Engineer: The target is RstR, a repressor from the cryptic phage CTXphi, or possibly one domain of it. Our antibody Fv faces a largely helical patch rich in charged side chains.

Target sequence: MFSSKIRDLRVERDLNQEEVANGIGVGKNTYLAYEKGTQSPKLETVEKLAKFYGVPIAELVSDSETNIDEKLKSKIRMIESLDEPEKESLFILMEALLMRSKSREIQKEFR

Starting VH and VL: VH: EVQLVESGGGLVQPGGSLRLSCAASGYTFSTGRINWVRQAPGKGLEWVGWISTRTGRTTYAADFKRRFTFSLDTSKSTAYLQMNSLRAEDTAVYYCAKANGESIYGEGTLDVWGQGTLVTVSS VL: DIQLTQSPSSLSASVGDRVTITCSASQDIDEALNWYQQKPGKAPKVLIYFASFLASGVPSRFSGSGSGTDFTLTISSLQPEDFATYYCQQPFSDPWTFGQGTKVEIK

This is the structural model for those sequences.
């Protein structure tokens, strides 16, 4: 889940929520809402998080604890070569496909 | 059983120095932050700062930055508070406390406290 | 810095009474507020975290509520062992701060 992944990355780096919020240019309450899963960031903010943490965007959108096909995971990790409009289009498509193909329980877990 | 035990308190003259210890047991020491909180006699709780037992990163309340230093001995699962240039107003019981960090909801909760150690700075 | 102001500073109540303590934050801290109980000569003990979650081993007569700037600790039926001082604390922003305390006296 995105909300738990961004929290895990922050905790691994021993950072406070305020430090991440400042680093990506959002308010503390807004950043806390991202970690609570009560508000979802736009793709631009996801890119800022990836840059701030020094990780590929694919890591933020992948679930390392699931039985996802390794070939699919490899393709997600390659999205770093895409420009910003292409990445935005990819993430919109991924959300639509996940909503279409998976139960609503998966989407509820993004809280 | 998770435990924190402070030691090293005592009587010291103004301008003197003292090192407090916080010995941890019953959990993986590298998984949290150790906070120091003090309480002057008859007064409320005052946060001094924390040290990350995983990274050694420190944060201090502004009044303590120049005089107090946190450190670790990870081989002994022990955190230290070095206090220098002590003043009468530093007289207090000093607690170490473990912050919970595993979930967003428990984050920053001081869920285990030591018994405290008394520091008396007398003129 | 975020100032936390508790009300009242002290109170006296009878066993069985409903006791309410408030904590006001100088800015919006979402639900990032903890409550601690401290008995004389003892270290503080956490009661409530994230405004309303009951800590492990804490009796269900304790409850917390609030978000933003206004928070409440309630003891639904005061017991003799609840004689203590209660502190709110915010871990929302450095420096972490405590309220000034509320002393609860039985009788």
């Amino acid at each position: 889940m995105f909300s738990s992944k961004i929290r895990d990355l922050r905790v691994e780096r021993d950072l406070n929520q305020e430090e991440v919020a400042n680093g990506i240019g959002v308010g503390k309450n807004t950043y806390l809402a991202y970690e609570k899963g009560t508000q979802s960031p736009k793709l631009e903010t996801v890119e800022k998080l990836a840059k701030f943490y020094g990780v590929p965007i694919a890591e933020l959108v992948s679930d390392s604890e699931t039985n996802i096909d390794e070939k699919l995971k490899s393709k997600i990790r390659m999205i770093e070569s895409l420009d910003e409009p292409e990445k935005e289009s990819l993430f919109i498509l991924m959300e639509a496909l996940l909503m279409r193909s998976k139960s609503r329980e998966i989407q509820k877990e993004f809280r | 059983e998770v435990q924190l035990v402070e030691s090293g308190g005592g009587l010291v003259q103004p301008g003197g120095s003292l090192r407090l210890s916080c010995a941890a047991s019953g959990y993986t020491f590298s998984t949290g932050r150790i906070n120091w909180v003090r309480q002057a006699p008859g007064k409320g709780l005052e946060w001094v700062g924390w040290i990350s037992t995983r990274t050694g990163r420190t944060t201090y309340a502004a009044d303590f930055k120049r005089r107090f230093t946190f450190s670790l001995d990870t081989s002994k699962s022990t955190a230290y508070l070095q206090m220098n240039s002590l003043r009468a107003e530093d007289t207090a019981v000093y607690y170490c406390a473990k912050a919970n960090g595993e979930s967003i909801y428990g984050e920053g909760t001081l869920d285990v406290w030591g018994q405290g150690t008394l520091v008396t700075v007398s003129s | 810095d975020i100032q936390l102001t508790q009300s009242p500073s002290s109170l006296s109540a009878s066993v069985g009474d409903r006791v309410t303590i408030t904590c006001s934050a100088s800015q919006d801290i979402d639900e990032a507020l903890n409550w601690y109980q401290q008995k004389p000569g003892k270290a503080p003990k956490v009661l409530i975290y994230f405004a309303s979650f009951l800590a492990s081993g804490v009796p269900s007569r304790f409850s917390g509520s609030g978000s933003g700037t206004d928070f409440t600790l309630t003891i639904s039926s005061l017991q003799p062992e609840d004689f203590a001082t209660y502190y709110c604390q915010q871990p929302f922003s450095d420096p972490w701060t405590f309220g000034q305390g509320t002393k609860v006296e039985i009788k």

Which residues form the site?

Analyst: The target's helices present Arg7, Arg10, Glu12, Glu19, Lys28, Leu32, Glu35 and Lys36, among others, and a loop carries Asp14 and Asn16. Numbering is sequential along each chain. All structures and outcomes here are computed, so real binding may differ.

Engineer: VL Phe92 rests against the target's Lys28. What does F92I do?

Analyst: It underperforms in silico. Ile92 still meets Lys28, and the VL Asp28 backbone gains a hydrogen bond to the target's Asn29. A flat ring may cover the lysine's hydrocarbon stem better.

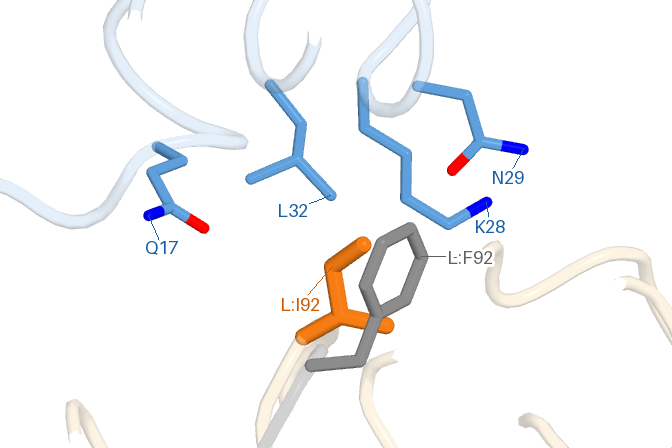
VL F92I near Lys28 and Asn29, with the old side chain gray, the new one orange and target residues blue. Only one of the repeated predictions is pictured each time, with dashes for its possible hydrogen bonds; the text goes by what most predictions agree on, which may be fewer bonds.

Engineer: And VH I104P? The isoleucine lies against the target's Leu32, Glu35 and Lys36.

Analyst: The modelled interface deteriorates sharply. Pro104 touches the target's Arg7 instead, while VL Phe92 picks up Asn29. Proline's constrained backbone probably reshapes CDR-H3.

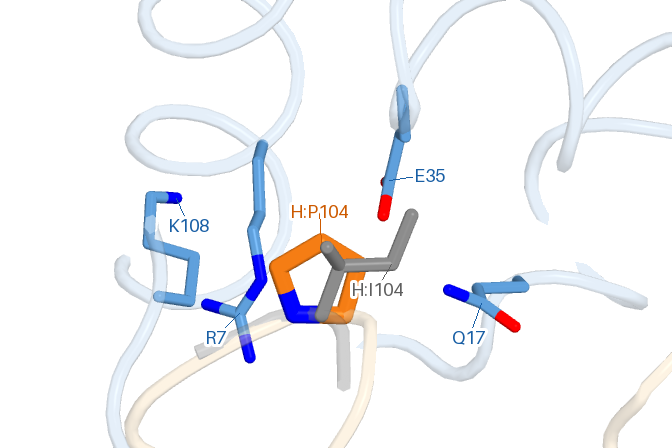
VH I104P near Arg7 and Glu35, with the old binder overlaid on the new pose.

Engineer: Take VH S52T with VL D28H, D30V and F92W. On the target, Ser52 hydrogen-bonds to Asp14, Asp28 grazes Asn29, Asp30 touches Leu32 and pairs with Lys36, and Phe92 meets Lys28.

Analyst: This mutant ranks far lower, with no reliable binding pose. Valine cannot keep the salt bridge, but no single replacement can be blamed.

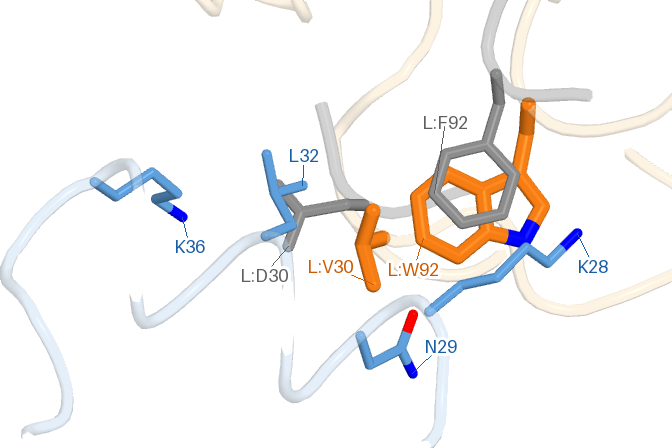
VL F92W and D30V near Lys28, Leu32 and Lys36.

Engineer: What about VL D30P alone, at that aspartate beside the target's Leu32 and Lys36?

Analyst: It is predicted to be very harmful. Pro30 touches Leu32 and Asn29, but the salt bridge to Lys36 is gone. Lost charge and a stiffer loop may both matter.

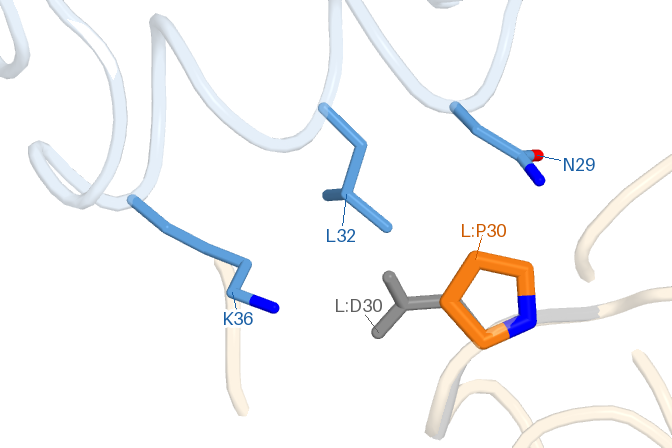
VL D30P near Asn29, Leu32 and Lys36.

Engineer: VH Arg54 hydrogen-bonds to the target backbone at Val11 and Glu12, and leans on Glu12. How does R54K fare?

Analyst: The modelled interface improves, making this the incumbent. Lys54 keeps only the backbone bond to Glu12. It preserves the positive charge near an acidic stretch, though the contacts don't explain the gain.

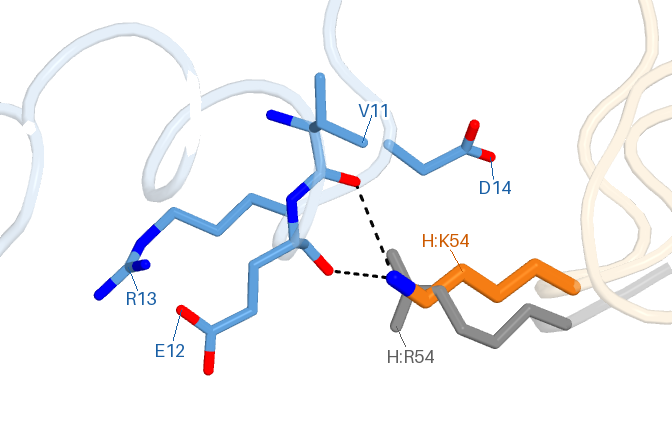
VH R54K near Val11, Glu12 and Asp14.

Engineer: Consider VH E107R with VL I29V, D30S and F92Y. Glu107 forms salt bridges with the target's Arg7 and Arg10, close to Glu35. Ile29 brushes Asn29, Asp30 meets Leu32 and Lys36, and Phe92 meets Lys28.

Analyst: The mutant underperforms badly in silico, and its placement is uncertain. Arginine facing arginines plausibly repels, although the VL replacements may contribute too.

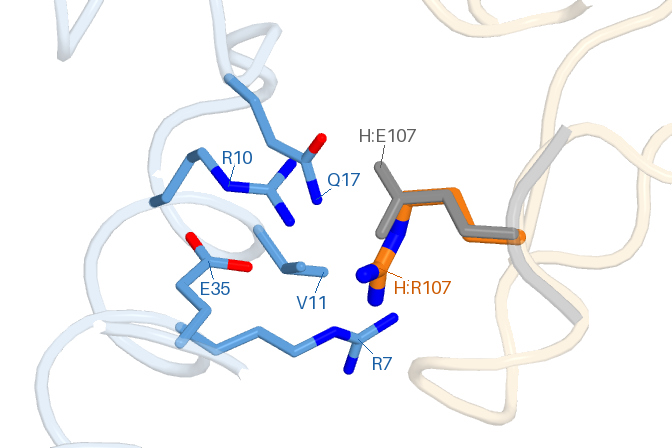
VH E107R near Arg7, Arg10 and Glu35, overlaid on the earlier pose.

Engineer: What of VH S52F, T55Y and R57H with VL S93Y? Ser52 and Thr55 hydrogen-bond to the target's Asp14, Arg57 binds its backbone and pairs with Glu19, and Ser93 bonds to Glu18 and Lys28.

Analyst: It ranks much lower, and no dependable pose emerges. Rings may crowd the polar network around Asp14, but the effects can't be separated.

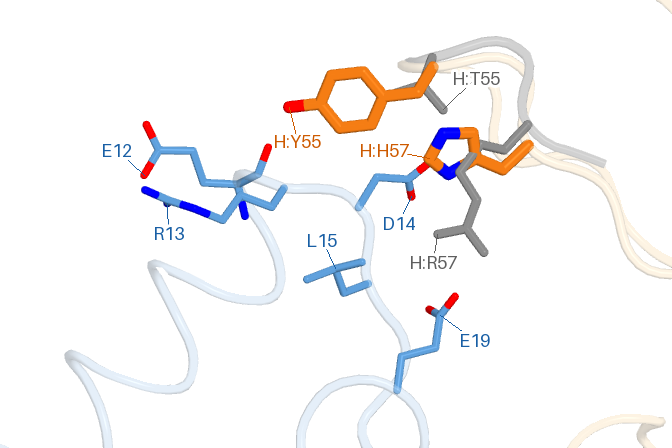
VH R57H and T55Y near Asp14 and Glu19, overlaid on the earlier pose.

Engineer: VH Gly101 makes a backbone hydrogen bond to the target's Arg7. What happens with G101L?

Analyst: The modelled interface deteriorates greatly, leaving no trustworthy pose. The loop in this design may accommodate leucine poorly.

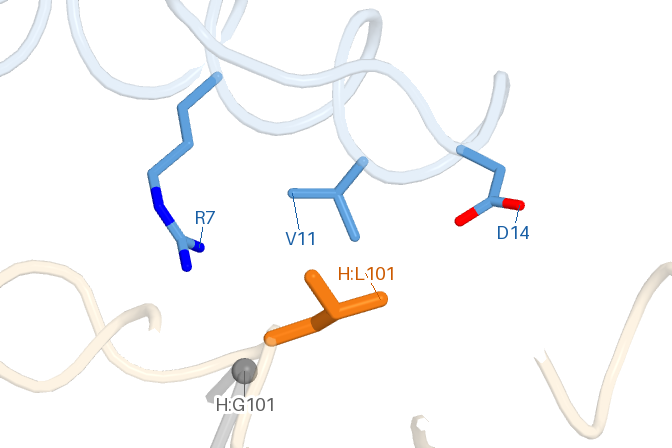
VH G101L near Arg7 and Val11, overlaid on the earlier pose.

Engineer: How about VH R33F, R57K and I104A with VL E31P? Arg33 binds the target's Asp14 and Asn16, Arg57 binds Asp14 and Glu19, Ile104 touches Leu32, Glu35 and Lys36, and Glu31 pairs with Lys36.

Analyst: Together they are predicted to be very harmful, and the complex is left uncertain. Removing the charges facing Asp14 and Lys36 is a plausible cause.

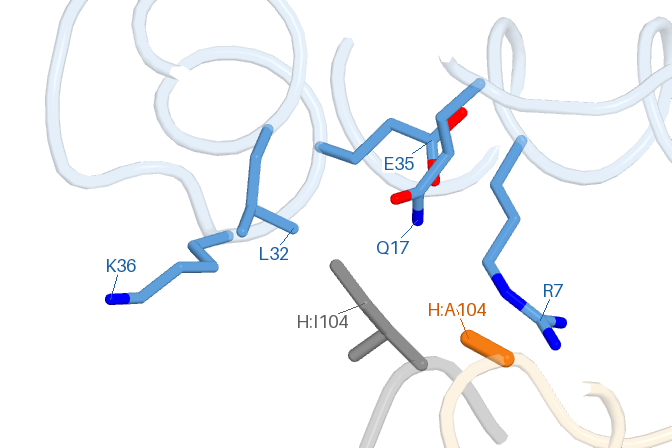
VH I104A near Leu32, Glu35 and Lys36, overlaid on the earlier pose.

Engineer: Suppose VH R57K comes with VL D28F, E31Y and D94S. Arg57 holds the target's Asp14 and Glu19, Asp28 skims Asn29, Glu31 pairs with Lys36, and Asp94 hydrogen-bonds to Asn16.

Analyst: That ranks far below the incumbent, without a convincing pose. Stripping acidic groups from VL may be costly, and R57K cannot be judged separately.

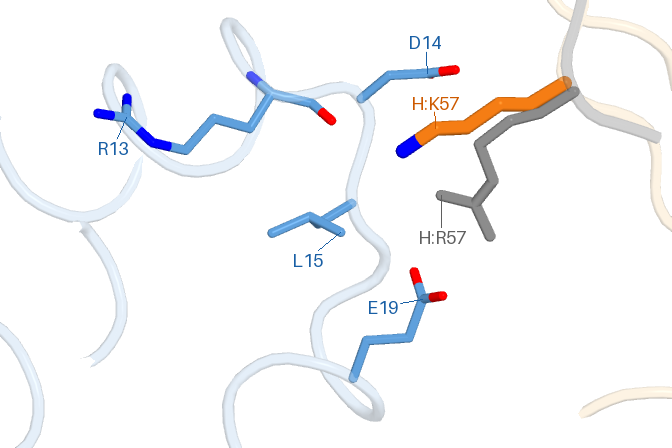
VH R57K near Asp14 and Glu19, overlaid on the earlier pose.

Engineer: And VH I104V, shortening the side chain against the target's Leu32, Glu35 and Lys36?

Analyst: It is predicted to be harmless, ranking about level, so the incumbent stays. Val104 retains only Lys36, suggesting that the other contacts are dispensable here.

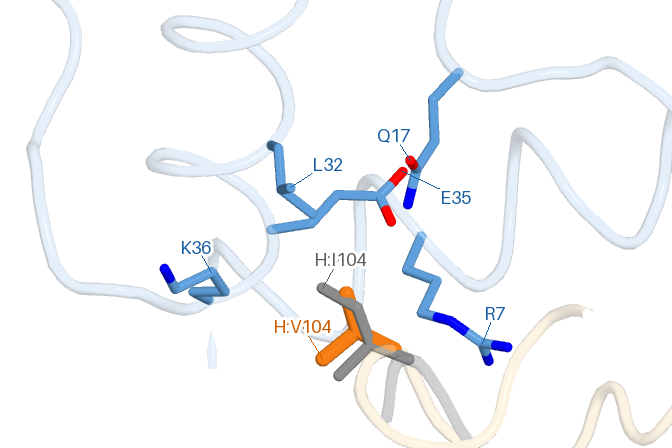
VH I104V near Leu32, Glu35 and Lys36.

Engineer: Take VH R33S, S103H and I104P with VL F92Y. Arg33 binds the target's Asp14 and Asn16, the Ser103 backbone bonds to Arg7, Ile104 meets Leu32, Glu35 and Lys36, and Phe92 meets Lys28.

Analyst: The mutant heavily underperforms in silico and finds no credible pose. I104P was damaging alone, and losing Arg33's salt bridge may compound that.

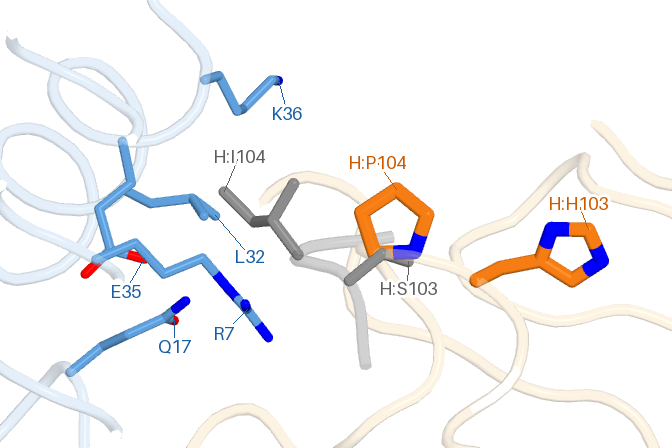
VH I104P and S103H near Arg7, Glu35 and Lys36, overlaid on the earlier pose.

Engineer: What does VH S103D do, given serine's backbone bond to the target's Arg7?

Analyst: The modelled interface is essentially unchanged, and the replacement is not kept. Asp103 makes the same bond and adds no salt bridge, which probably explains the tie.

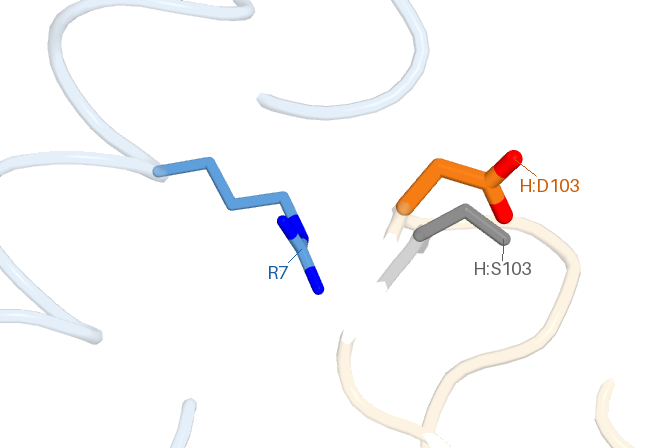
VH S103D near Arg7.

Engineer: How does VH I104F fare, in isoleucine's place against the target's Leu32, Glu35 and Lys36?

Analyst: It outperforms in silico and becomes the incumbent, carrying R54K along. Phe104 keeps those contacts and reaches Arg7, while VL Phe92 gains the target's Asn29. The ring likely covers more of the surrounding side chains' nonpolar surface.

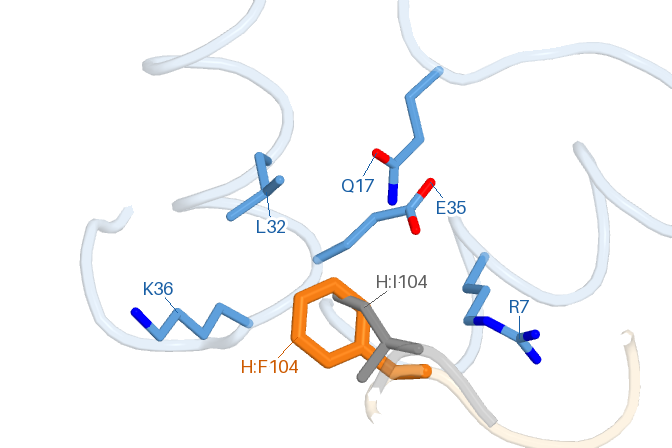
VH I104F near Arg7, Leu32, Glu35 and Lys36.

Engineer: Consider VH G101L, F104V and G106S with VL F53R. The Gly101 backbone bonds to the target's Arg7, and Phe104 touches Arg7, Leu32, Glu35 and Lys36. Gly106 and Phe53 make no consistent target contact.

Analyst: The combination ranks higher and takes over. Leu101 keeps the backbone bond, Val104 touches Glu35 and Lys36, and Ser106 and Arg53 still make no lasting contact. The contacts don't explain the gain. G101L was very harmful alone, so its effect seems to depend on its companions, and none can take sole credit.

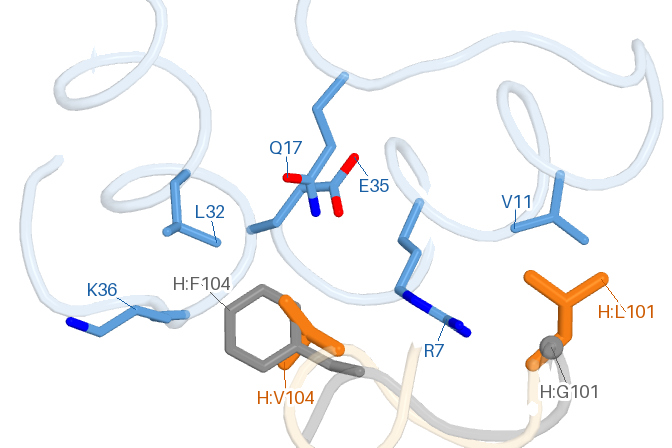
VH F104V and G101L near Arg7, Glu35 and Lys36.

Engineer: Which design is best overall?

Analyst: That last mutant, carrying VH R54K, G101L, I104V and G106S with VL F53R. It ranks far above the start, with a confidently predicted interface.

Final VH and VL: VH: EVQLVESGGGLVQPGGSLRLSCAASGYTFSTGRINWVRQAPGKGLEWVGWISTKTGRTTYAADFKRRFTFSLDTSKSTAYLQMNSLRAEDTAVYYCAKANLESVYSEGTLDVWGQGTLVTVSS VL: DIQLTQSPSSLSASVGDRVTITCSASQDIDEALNWYQQKPGKAPKVLIYFASRLASGVPSRFSGSGSGTDFTLTISSLQPEDFATYYCQQPFSDPWTFGQGTKVEIK

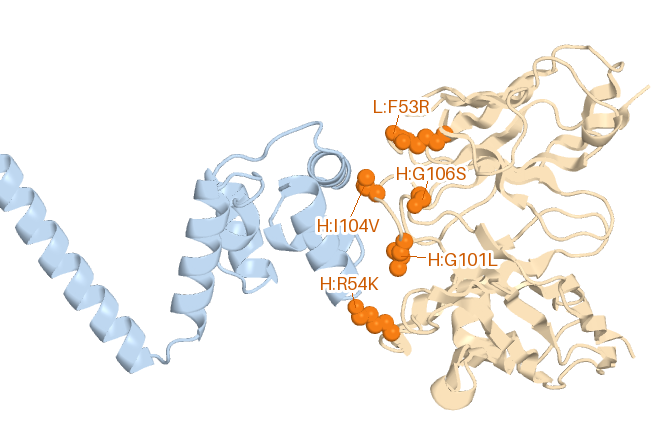
The final complex, with the target pale blue, the binder pale orange and side chains that differ from the start as orange spheres.

Engineer: What does this target want from a binder?

Analyst: The predictions favor matched charges and hydrogen bonds. VH Arg33, Ser52, Thr55 and Arg57 surround the target's Asp14, with lysine preferred at VH 54 beside Glu12. VH Glu107 faces Arg7 and Arg10, VL Asp30 and Glu31 face Lys36, and VL Ser93 and Asp94 bond to Lys28 and Asn16. Support for most of these comes from contacts and combined replacements, so their individual importance is uncertain.

The predictions also favor phenylalanine over isoleucine at VL 92, and a hydrophobic side chain at VH 104: phenylalanine as a single replacement, or valine in the final combination. VH 101 and 103 hold Arg7 through their backbones. They argue against proline at VH 104 or VL 30, leucine at VH 101 without its accompanying replacements, and disturbing several polar contacts at once.